# Shaping a minibinder against a SnoaL-like protein

The target is a SnoaL-like domain-containing protein from Jejuia pallidilutea, possibly a single domain of it.

Target sequence: MNKKINVSLKTKVMITTEEKTTLKEIIANYSIASDAKDVQAHMQYYAKNGYIDGGMKSKPKNAGMEEDLAQMFAMEGTLKRHFAMNHRFSKDQDAIVVDYLLLVVEGEQLPNVIATAEVKDRFIKEDGAWKISVHSINIDPAMFNLLKQQDTGINSDAFNA

Starting minibinder, 63 residues: MKEEDLEEVVRLALKYFAERGFNTTSTKDIEDIIRKAMKELGLEDVDVKEAREVILAKRIIGQ

Here is the predicted structure of the unmutated complex.
């Protein structure tokens, strides 16, 4: 075997273990920020013109995303958890794309699964740090029915009724 | 229906939901708020069902 094969095995990955670990940490941190409804902590991971695409695009980070996120977070008083799993990494030129499965859980007394989704994060290097240029979510439409229940069961009043 | 009009209606409806909290799952209650936003903006061509679906997706995902 020659030098090309040994180098090719490492360079075929093209995305290092350190890069994968860093990107998974960012995904964990912005999810924790969303669970805490912390707009600035969530937004810090976006590139200057980065945006959220959940079917309707948010305004970009530098031109209105803060207000879009604040309105979204203010809609609810329910404990919510975002679980990202099954991450897959690919290259798009100098960008790294992370595809993952999202499980969204909500509830005060019992955890209730309210959605599964496929997420695609496109990461670019901006000022020496990985930042999200596009955060895309594709939710399974059948999960919308979980929020059609009367008073979602966030408090114990539904049990006492 | 123009995508820009849908976006304006959804953003105003989300502002109304942010002010009162999203504590309803009633289709009627959600659509009433959407229609209020449509009336305020004068945007009658917006599809109420599509706007509701966008709003629900935002509520469900929360980011």
């Amino acid at each position: 075997m020659n030098k090309k094969i040994n180098v090719s095995l490492k360079t075929k990955v093209m995305i290092t273990t350190e890069e994968k670990t860093t990107l998974k940490e960012i995904i964990a941190n912005y999810s924790i920020a969303s669970d805490a409804k912390d707009v600035q902590a969530h937004m810090q991971y976006y590139a200057k013109n980065g945006y959220i695409d959940g079917g309707m695009k948010s305004k970009p980070k530098n031109a209105g995303m803060e207000e879009d996120l604040a309105q979204m977070f203010a809609m609810e008083g329910t404990l919510k958890r975002h679980f990202a799993m099954n991450h897959r990494f690919s290259k798009d030129q100098d960008a790294i794309v992370v595809d993952y499965l999202l499980l969204v859980v909500e509830g005060e007394q019992l955890p209730n699964v309210i959605a599964t989704a496929e997420v695609k994060d496109r990461f670019i290097k901006e000022d020496g740090a990985w930042k999200i240029s596009v955060h895309s979510i594709n939710i399974d439409p059948a999960m919308f029915n979980l929020l059609k229940q009367q008073d979602t069961g966030i408090n114990s009043d539904a049990f006492n009724a | 229906m123009k995508e820009e009009d849908l976006e304006e209606v959804v953003r105003l409806a989300l502002k109304y939901f942010a002010e009162r909290g999203f504590n309803t799952t009633s289709t009627k209650d959600i659509e009433d708020i959407i229609r209020k936003a449509m009336k305020e903006l004068g945007l009658e061509d917006v599809d109420v069902k599509e706007a509701r679906e966008v709003i629900l997706a935002k509520r469900i995902i929360g980011q």

The site on the target combines an exposed, methionine-rich surface (M56, M72, M75) with a recess lined by strand residues, including K80, H82, E106, I137 and I139. Binder helix 1 lies along the methionines, while the end of helix 3 and the short tail after it reach into the recess.

All structures and binding outcomes here are computed, not measured. Each variant is built on and compared with the template, the best design so far.

## 1. F17W

With F17W, the binder is predicted to hold the target more loosely. In helix 1, both the old phenylalanine and the new tryptophan rest against target M75, so the larger ring finds no new partner. Nearby, binder R59 gains a hydrogen bond to the backbone of target M75 but loses contact with target E76. These small shifts do not clearly explain the decline.

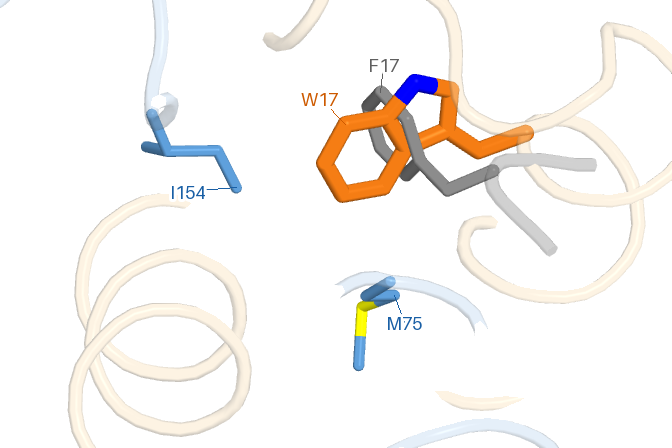
F17W beside target M75 and I154, with the old side chain gray, the new one orange and target residues blue. Here and below, any dashes link polar atoms that lie close in one sampled model; the description keeps to bonds found in a majority of the models.

## 2. F22Q/L56Q/G62F/Q63K

Predicted affinity for F22Q/L56Q/G62F/Q63K falls sharply, and the complex cannot be placed reliably. In the template, the loop residue F22 lies against target M75, while L56 has no consistent partner. In the tail, G62 grazes the recess and Q63 meets target Y30, S34 and H82. A phenylalanine may not fit where glycine sat, but no single mutation can be blamed.

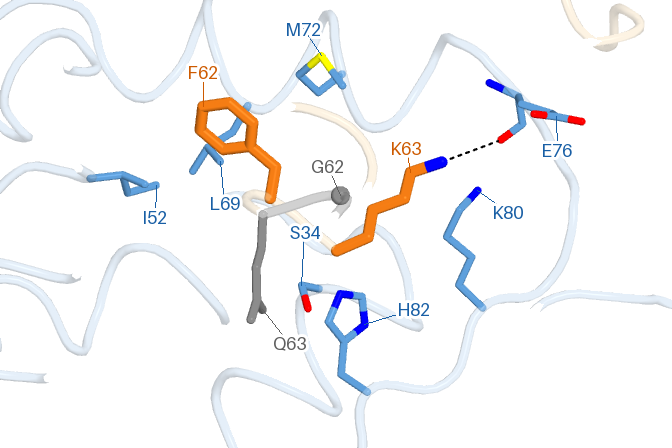
Q63K and G62F, with target S34, M72, E76, K80 and H82.

## 3. K58Y

According to the prediction, K58Y binds worse than the template. The lysine in helix 3 lies against target M56 and M72. Tyrosine keeps both, reaches target G54 and hydrogen-bonds to the M56 backbone, although binder R59 loses touch with target E76. The contacts leave the result largely unexplained: adding some does not guarantee a better design.

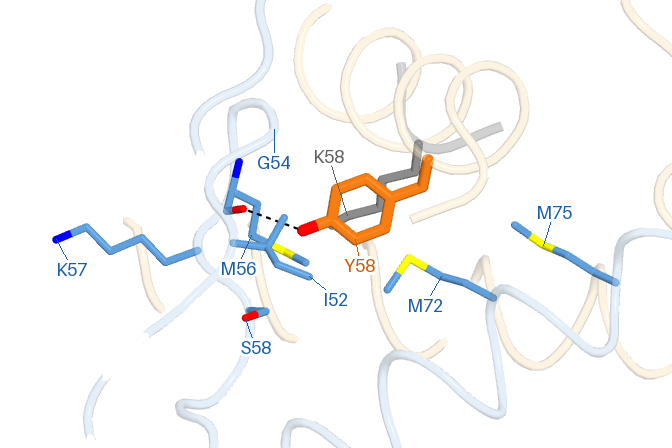
K58Y among target G54, M56, M72 and M75.

## 4. T25L

T25L gives a tighter modelled grip on the target. The loop threonine only brushes target K148, D151 and T152, whereas the leucine forms a backbone hydrogen bond to target N155. Binder N23 also gains a hydrogen bond to the backbone of target M75, and binder L14 reaches target Q71. Since the new bond at position 25 uses the main chain, the benefit probably comes from how the loop sits. T25L is carried forward.

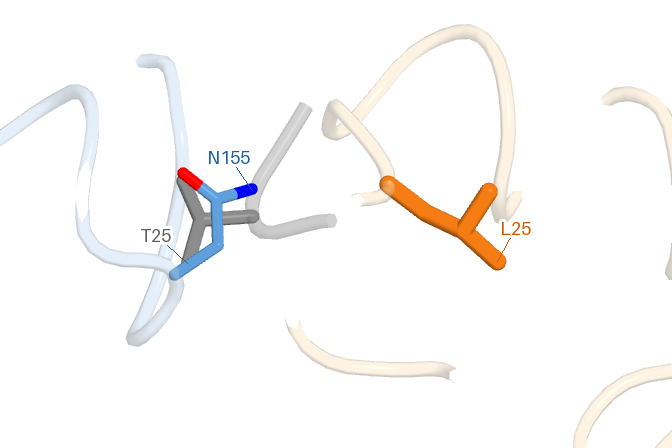
T25L near target N155, with the old binder laid onto the new pose.

## 5. R11K

Predicted affinity for R11K drops steeply. From helix 1, the arginine lies along target M56 and K59, hydrogen-bonds to the backbone of target K57 and forms a salt bridge with target D68. Lysine merely skims target E67 and Q71, and the binder shifts position. Charge alone is apparently insufficient: arginine's longer reach and branched tip probably let it engage a backbone and an acid at once.

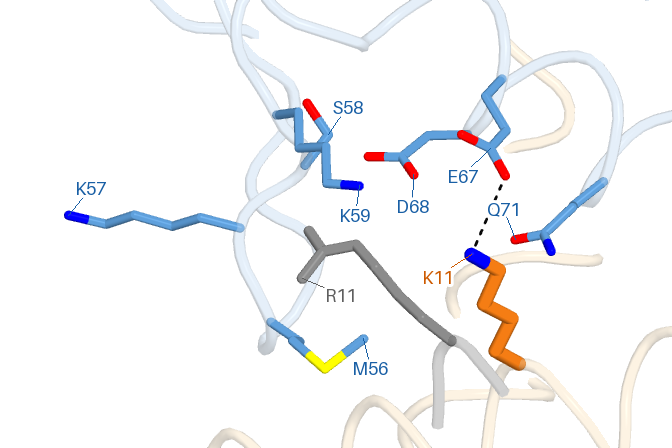
R11K with target M56, K57, K59, E67, D68 and Q71.

## 6. V10I/L25F/S26Q/K58D

The prediction has V10I/L25F/S26Q/K58D binding far worse than the template. I10 keeps valine's contact with target M56. F25 loses the backbone bond to target N155, and both it and Q26 only graze target N160. D58 hardly reaches the target methionines. A short, charged side chain is a plausible mismatch for that greasy surface, though its effect cannot be separated from the loop changes.

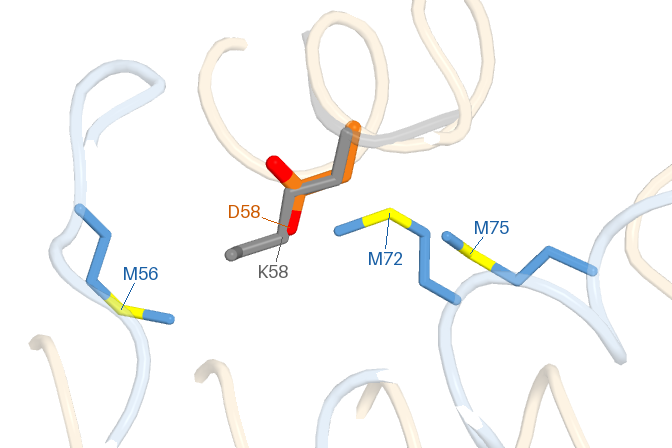
K58D beside target M56, M72 and M75.

## 7. N23Q

With N23Q, binding is expected to loosen. The loop asparagine hydrogen-bonds to the backbone of target M75, while glutamine only brushes target G77. Both carry an amide, but the extra methylene seems to misplace it in this template's loop.

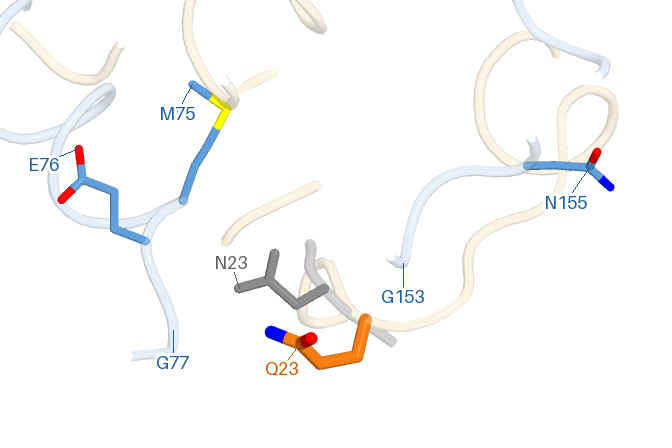
N23Q near target M75, E76, G77 and N155.

## 8. E7P/L25T/I55L/R59Q

Predicted affinity for E7P/L25T/I55L/R59Q goes far down, and no dependable arrangement of the complex emerges. Proline may disturb helix 1 where E7 meets target M56, L25T undoes the earlier gain, and I55L alters a marginal contact with target M75. R59Q removes the charge that pairs with target E106. Several of these could contribute.

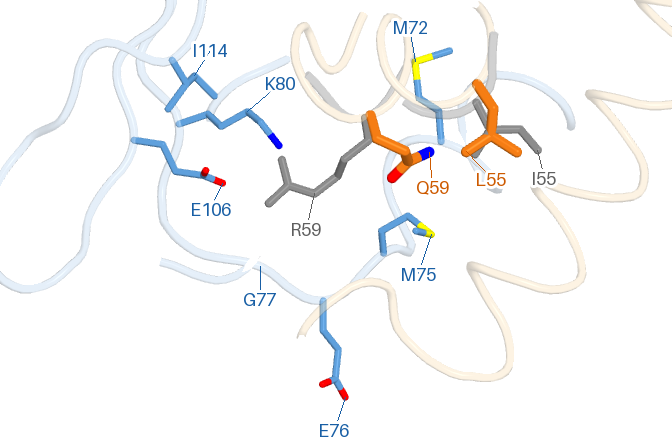
R59Q and I55L, with target M75, E76, K80 and E106.

## 9. L14R/N23Q/T27P/K58Q

According to the prediction, L14R/N23Q/T27P/K58Q binds better than the template. In helix 1, L14 touches target Q71 and M75. Arginine keeps these contacts, extends to target M72, hydrogen-bonds to Q71 and forms a salt bridge with target D68. Its hydrocarbon stem and charged tip suit a place where methionines border an acid.

In helix 2, P27 settles against target D157 and A158, where threonine only skimmed target D151 and T152. Q58 keeps target M72 but gives up M56. Q23 now makes the bond to the target M75 backbone that it missed in variant 7, so its fit evidently depends on its surroundings. No mutation can claim the gain alone, and all four enter the template.

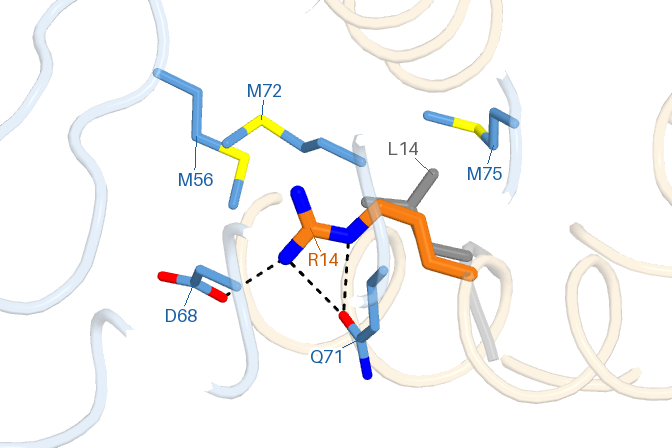
L14R with target D68, Q71, M72 and M75.

## 10. F22H

F22H loosens the modelled hold on the target. In the current template, F22 rests against target M75 and I154, but histidine finds no lasting partner. Binder Q23 also loses its hydrogen bond, P27 leaves target D157, and L56 leaves target F159. The nonpolar ring probably helps hold this part of the interface together in a way the more polar imidazole cannot.

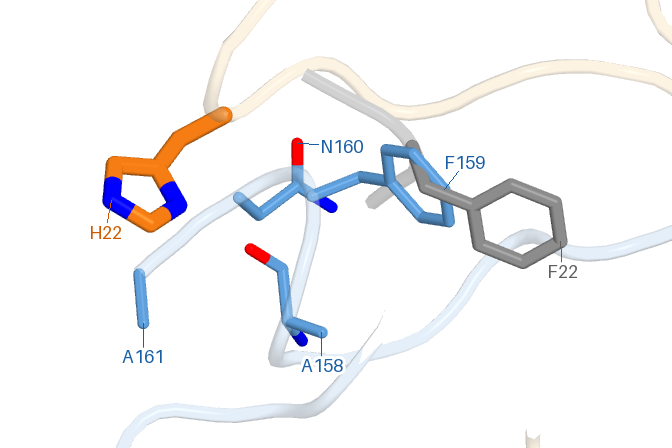
F22H with target A158, F159, N160 and A161, the old binder laid onto the new pose.

## 11. R11I/P27A/A57V/Q63S

Predicted affinity for R11I/P27A/A57V/Q63S is much lower, and the binder moves. I11 cannot make arginine's salt bridge or side-chain hydrogen bond, and A27 leaves target D157 and A158. S63 touches target E76 in place of Y30, S34 and H82. V57 fits more closely than alanine against target G54, I139 and F144, without rescuing the design. The result agrees with variant 5 on R11 but does not isolate it.

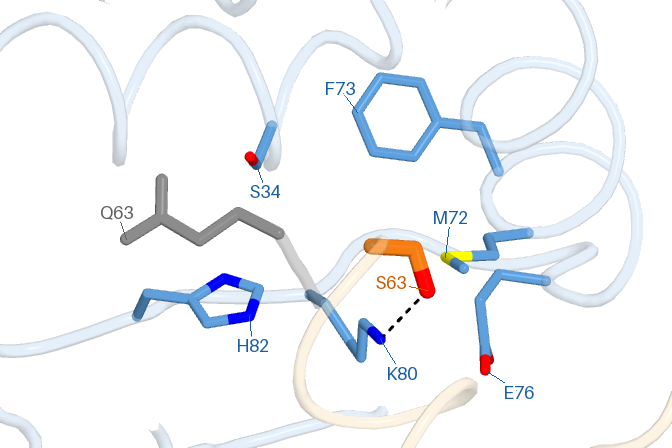
Q63S with target S34, E76, K80 and H82, the old binder laid onto the new pose.

## 12. I60L

In the prediction, I60L binds about as well as the template. Both residues, late in helix 3, form a backbone hydrogen bond to target K80 and touch target L147. Leucine trades target F144 for I114 and I139. This hydrophobic pocket seems to accept either shape, and the template keeps isoleucine.

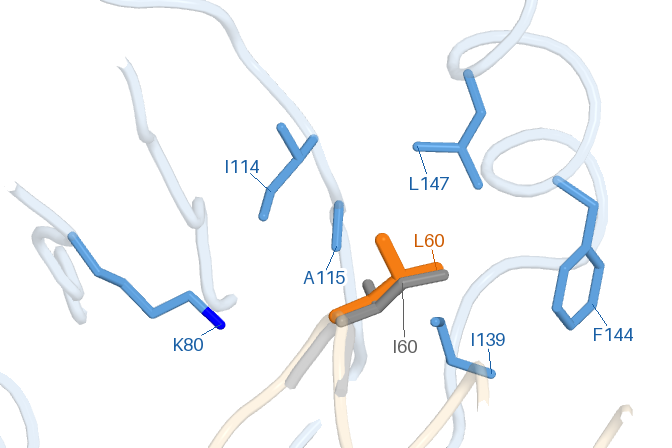
I60L among target K80, I114, I139, F144 and L147.

## 13. V54I/L56I/R59M/I60L

The V54I/L56I/R59M/I60L binder is predicted to attach more loosely. I54 still meets target M56, I56 moves from target F159 to L147, and L60 stays in its pocket. M59 retains contact with target M75 and the backbone bond to target K80, but loses the salt bridge to target E106 and the hydrogen bond to M75. As I60L alone is neutral and the other swaps are conservative, R59M is the likeliest cause.

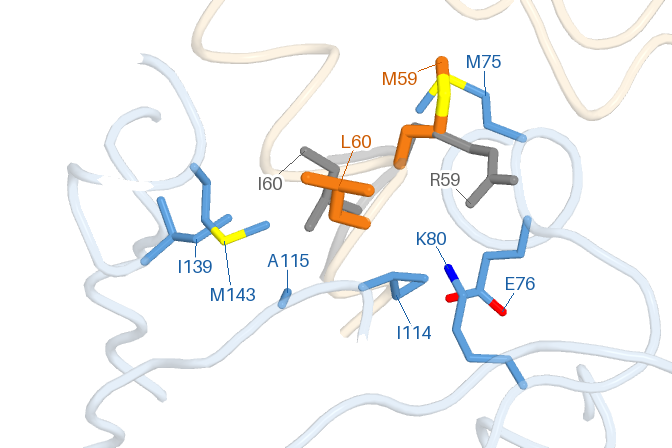
R59M and I60L, with target M75, K80, I114, I139 and M143.

## 14. F22A/E53F/R59M/I60A

Predicted affinity for F22A/E53F/R59M/I60A goes down. A22 loses target M75 and I154, and M59 again lacks the salt bridge. A60 gives up the bond to target K80 and the contacts with target F144 and L147, touching only M143. F53 reaches target L147, where glutamate only grazed F144, but this apparently cannot offset the combined losses.

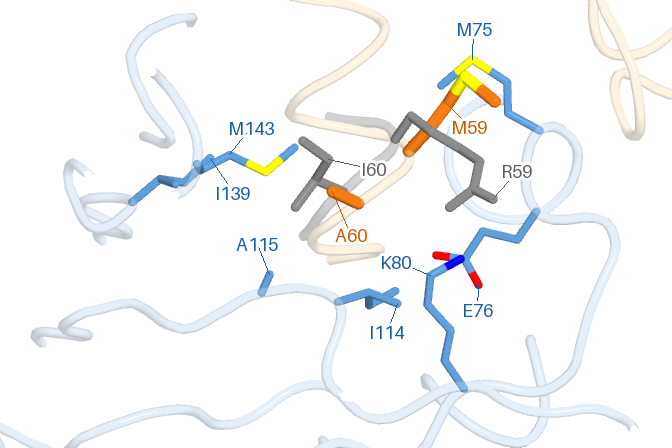
R59M and I60A, with target M75, K80, I139 and M143.

## 15. E7D/V10A/F22Q/Q63K

According to the prediction, E7D/V10A/F22Q/Q63K binds far worse than the template. D7 still meets target M56, but the smaller A10 scarcely does. Q22 trades target M75 and I154 for G77. K63 leaves target Y30, S34 and H82 for H135 and I137, and the binder shifts. F22Q and Q63K also appear together in variant 2, which casts suspicion on the pair without separating them.

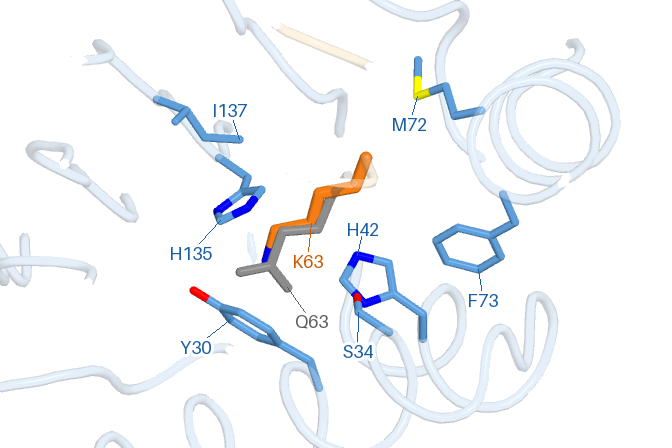
Q63K among target Y30, S34, H135 and I137.

## 16. R59M

R59M alone is predicted to bind much more loosely. Methionine keeps the contact with target M75 and the backbone bond to target K80. It loses the E106 salt bridge, the hydrogen bond to M75 and the contacts with target E76 and I154, and the binder's Q23, P27 and L56 lose partners too. Arginine's charged tip thus appears valuable despite the like charge of target K80 nearby. The contacts do not explain why variants 13 and 14, which also carry R59M, decline less.

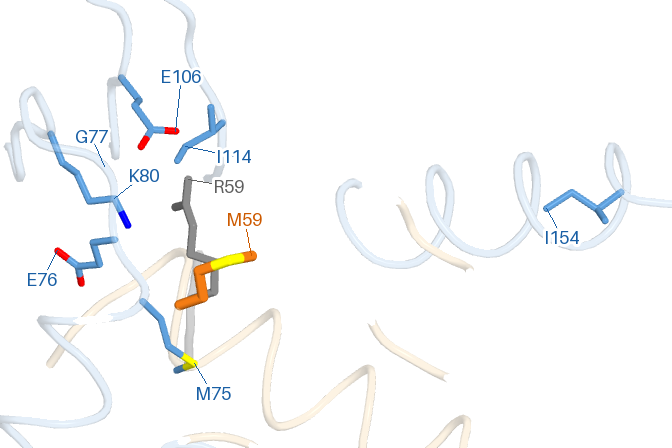
R59M with target M75, E76, K80, E106 and I154.

## The resulting design

The best design is variant 9, carrying L14R/N23Q/T25L/T27P/K58Q relative to the start. It is predicted to bind far better than the starting minibinder, and its interface is modelled with confidence.

Final sequence: MKEEDLEEVVRLARKYFAERGFQTLSPKDIEDIIRKAMKELGLEDVDVKEAREVILAQRIIGQ

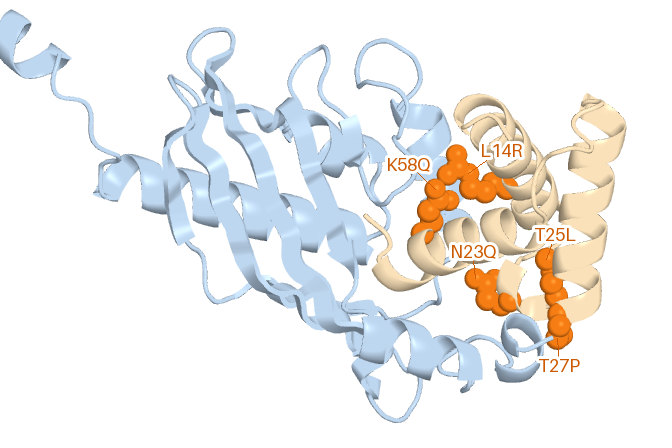
The whole final complex, with the target pale blue, the binder pale orange and side chains that differ from the start as orange spheres.

## What this target wants

The predictions most clearly favor arginine at binder positions 11 and 59, pairing with target D68 and E106 while also hydrogen-bonding to the target backbone. Arginine at 14 fits the same pattern, though it is tested only alongside other mutations.

Hydrophobic side chains complete the interface: phenylalanine at 22 against target M75 and I154, and isoleucine or leucine at 60 in the pocket by target L147. Binder V10 and V54 cover target M56, and I61, never varied, lies against target I137 and I139. The backbones of positions 60 and 61 bond to target K80 and H82.

Around the binder's loop, the models prefer leucine to threonine at 25, and an amide at 23 placed to reach the target M75 backbone. Proline at 27 and glutamine at 58 and 63 belong to the best design, although their separate contributions remain unknown.

The predictions argue against replacing R11 even with lysine, removing the charge at 59, making position 22 polar or small, and introducing tryptophan at 17 or tyrosine at 58.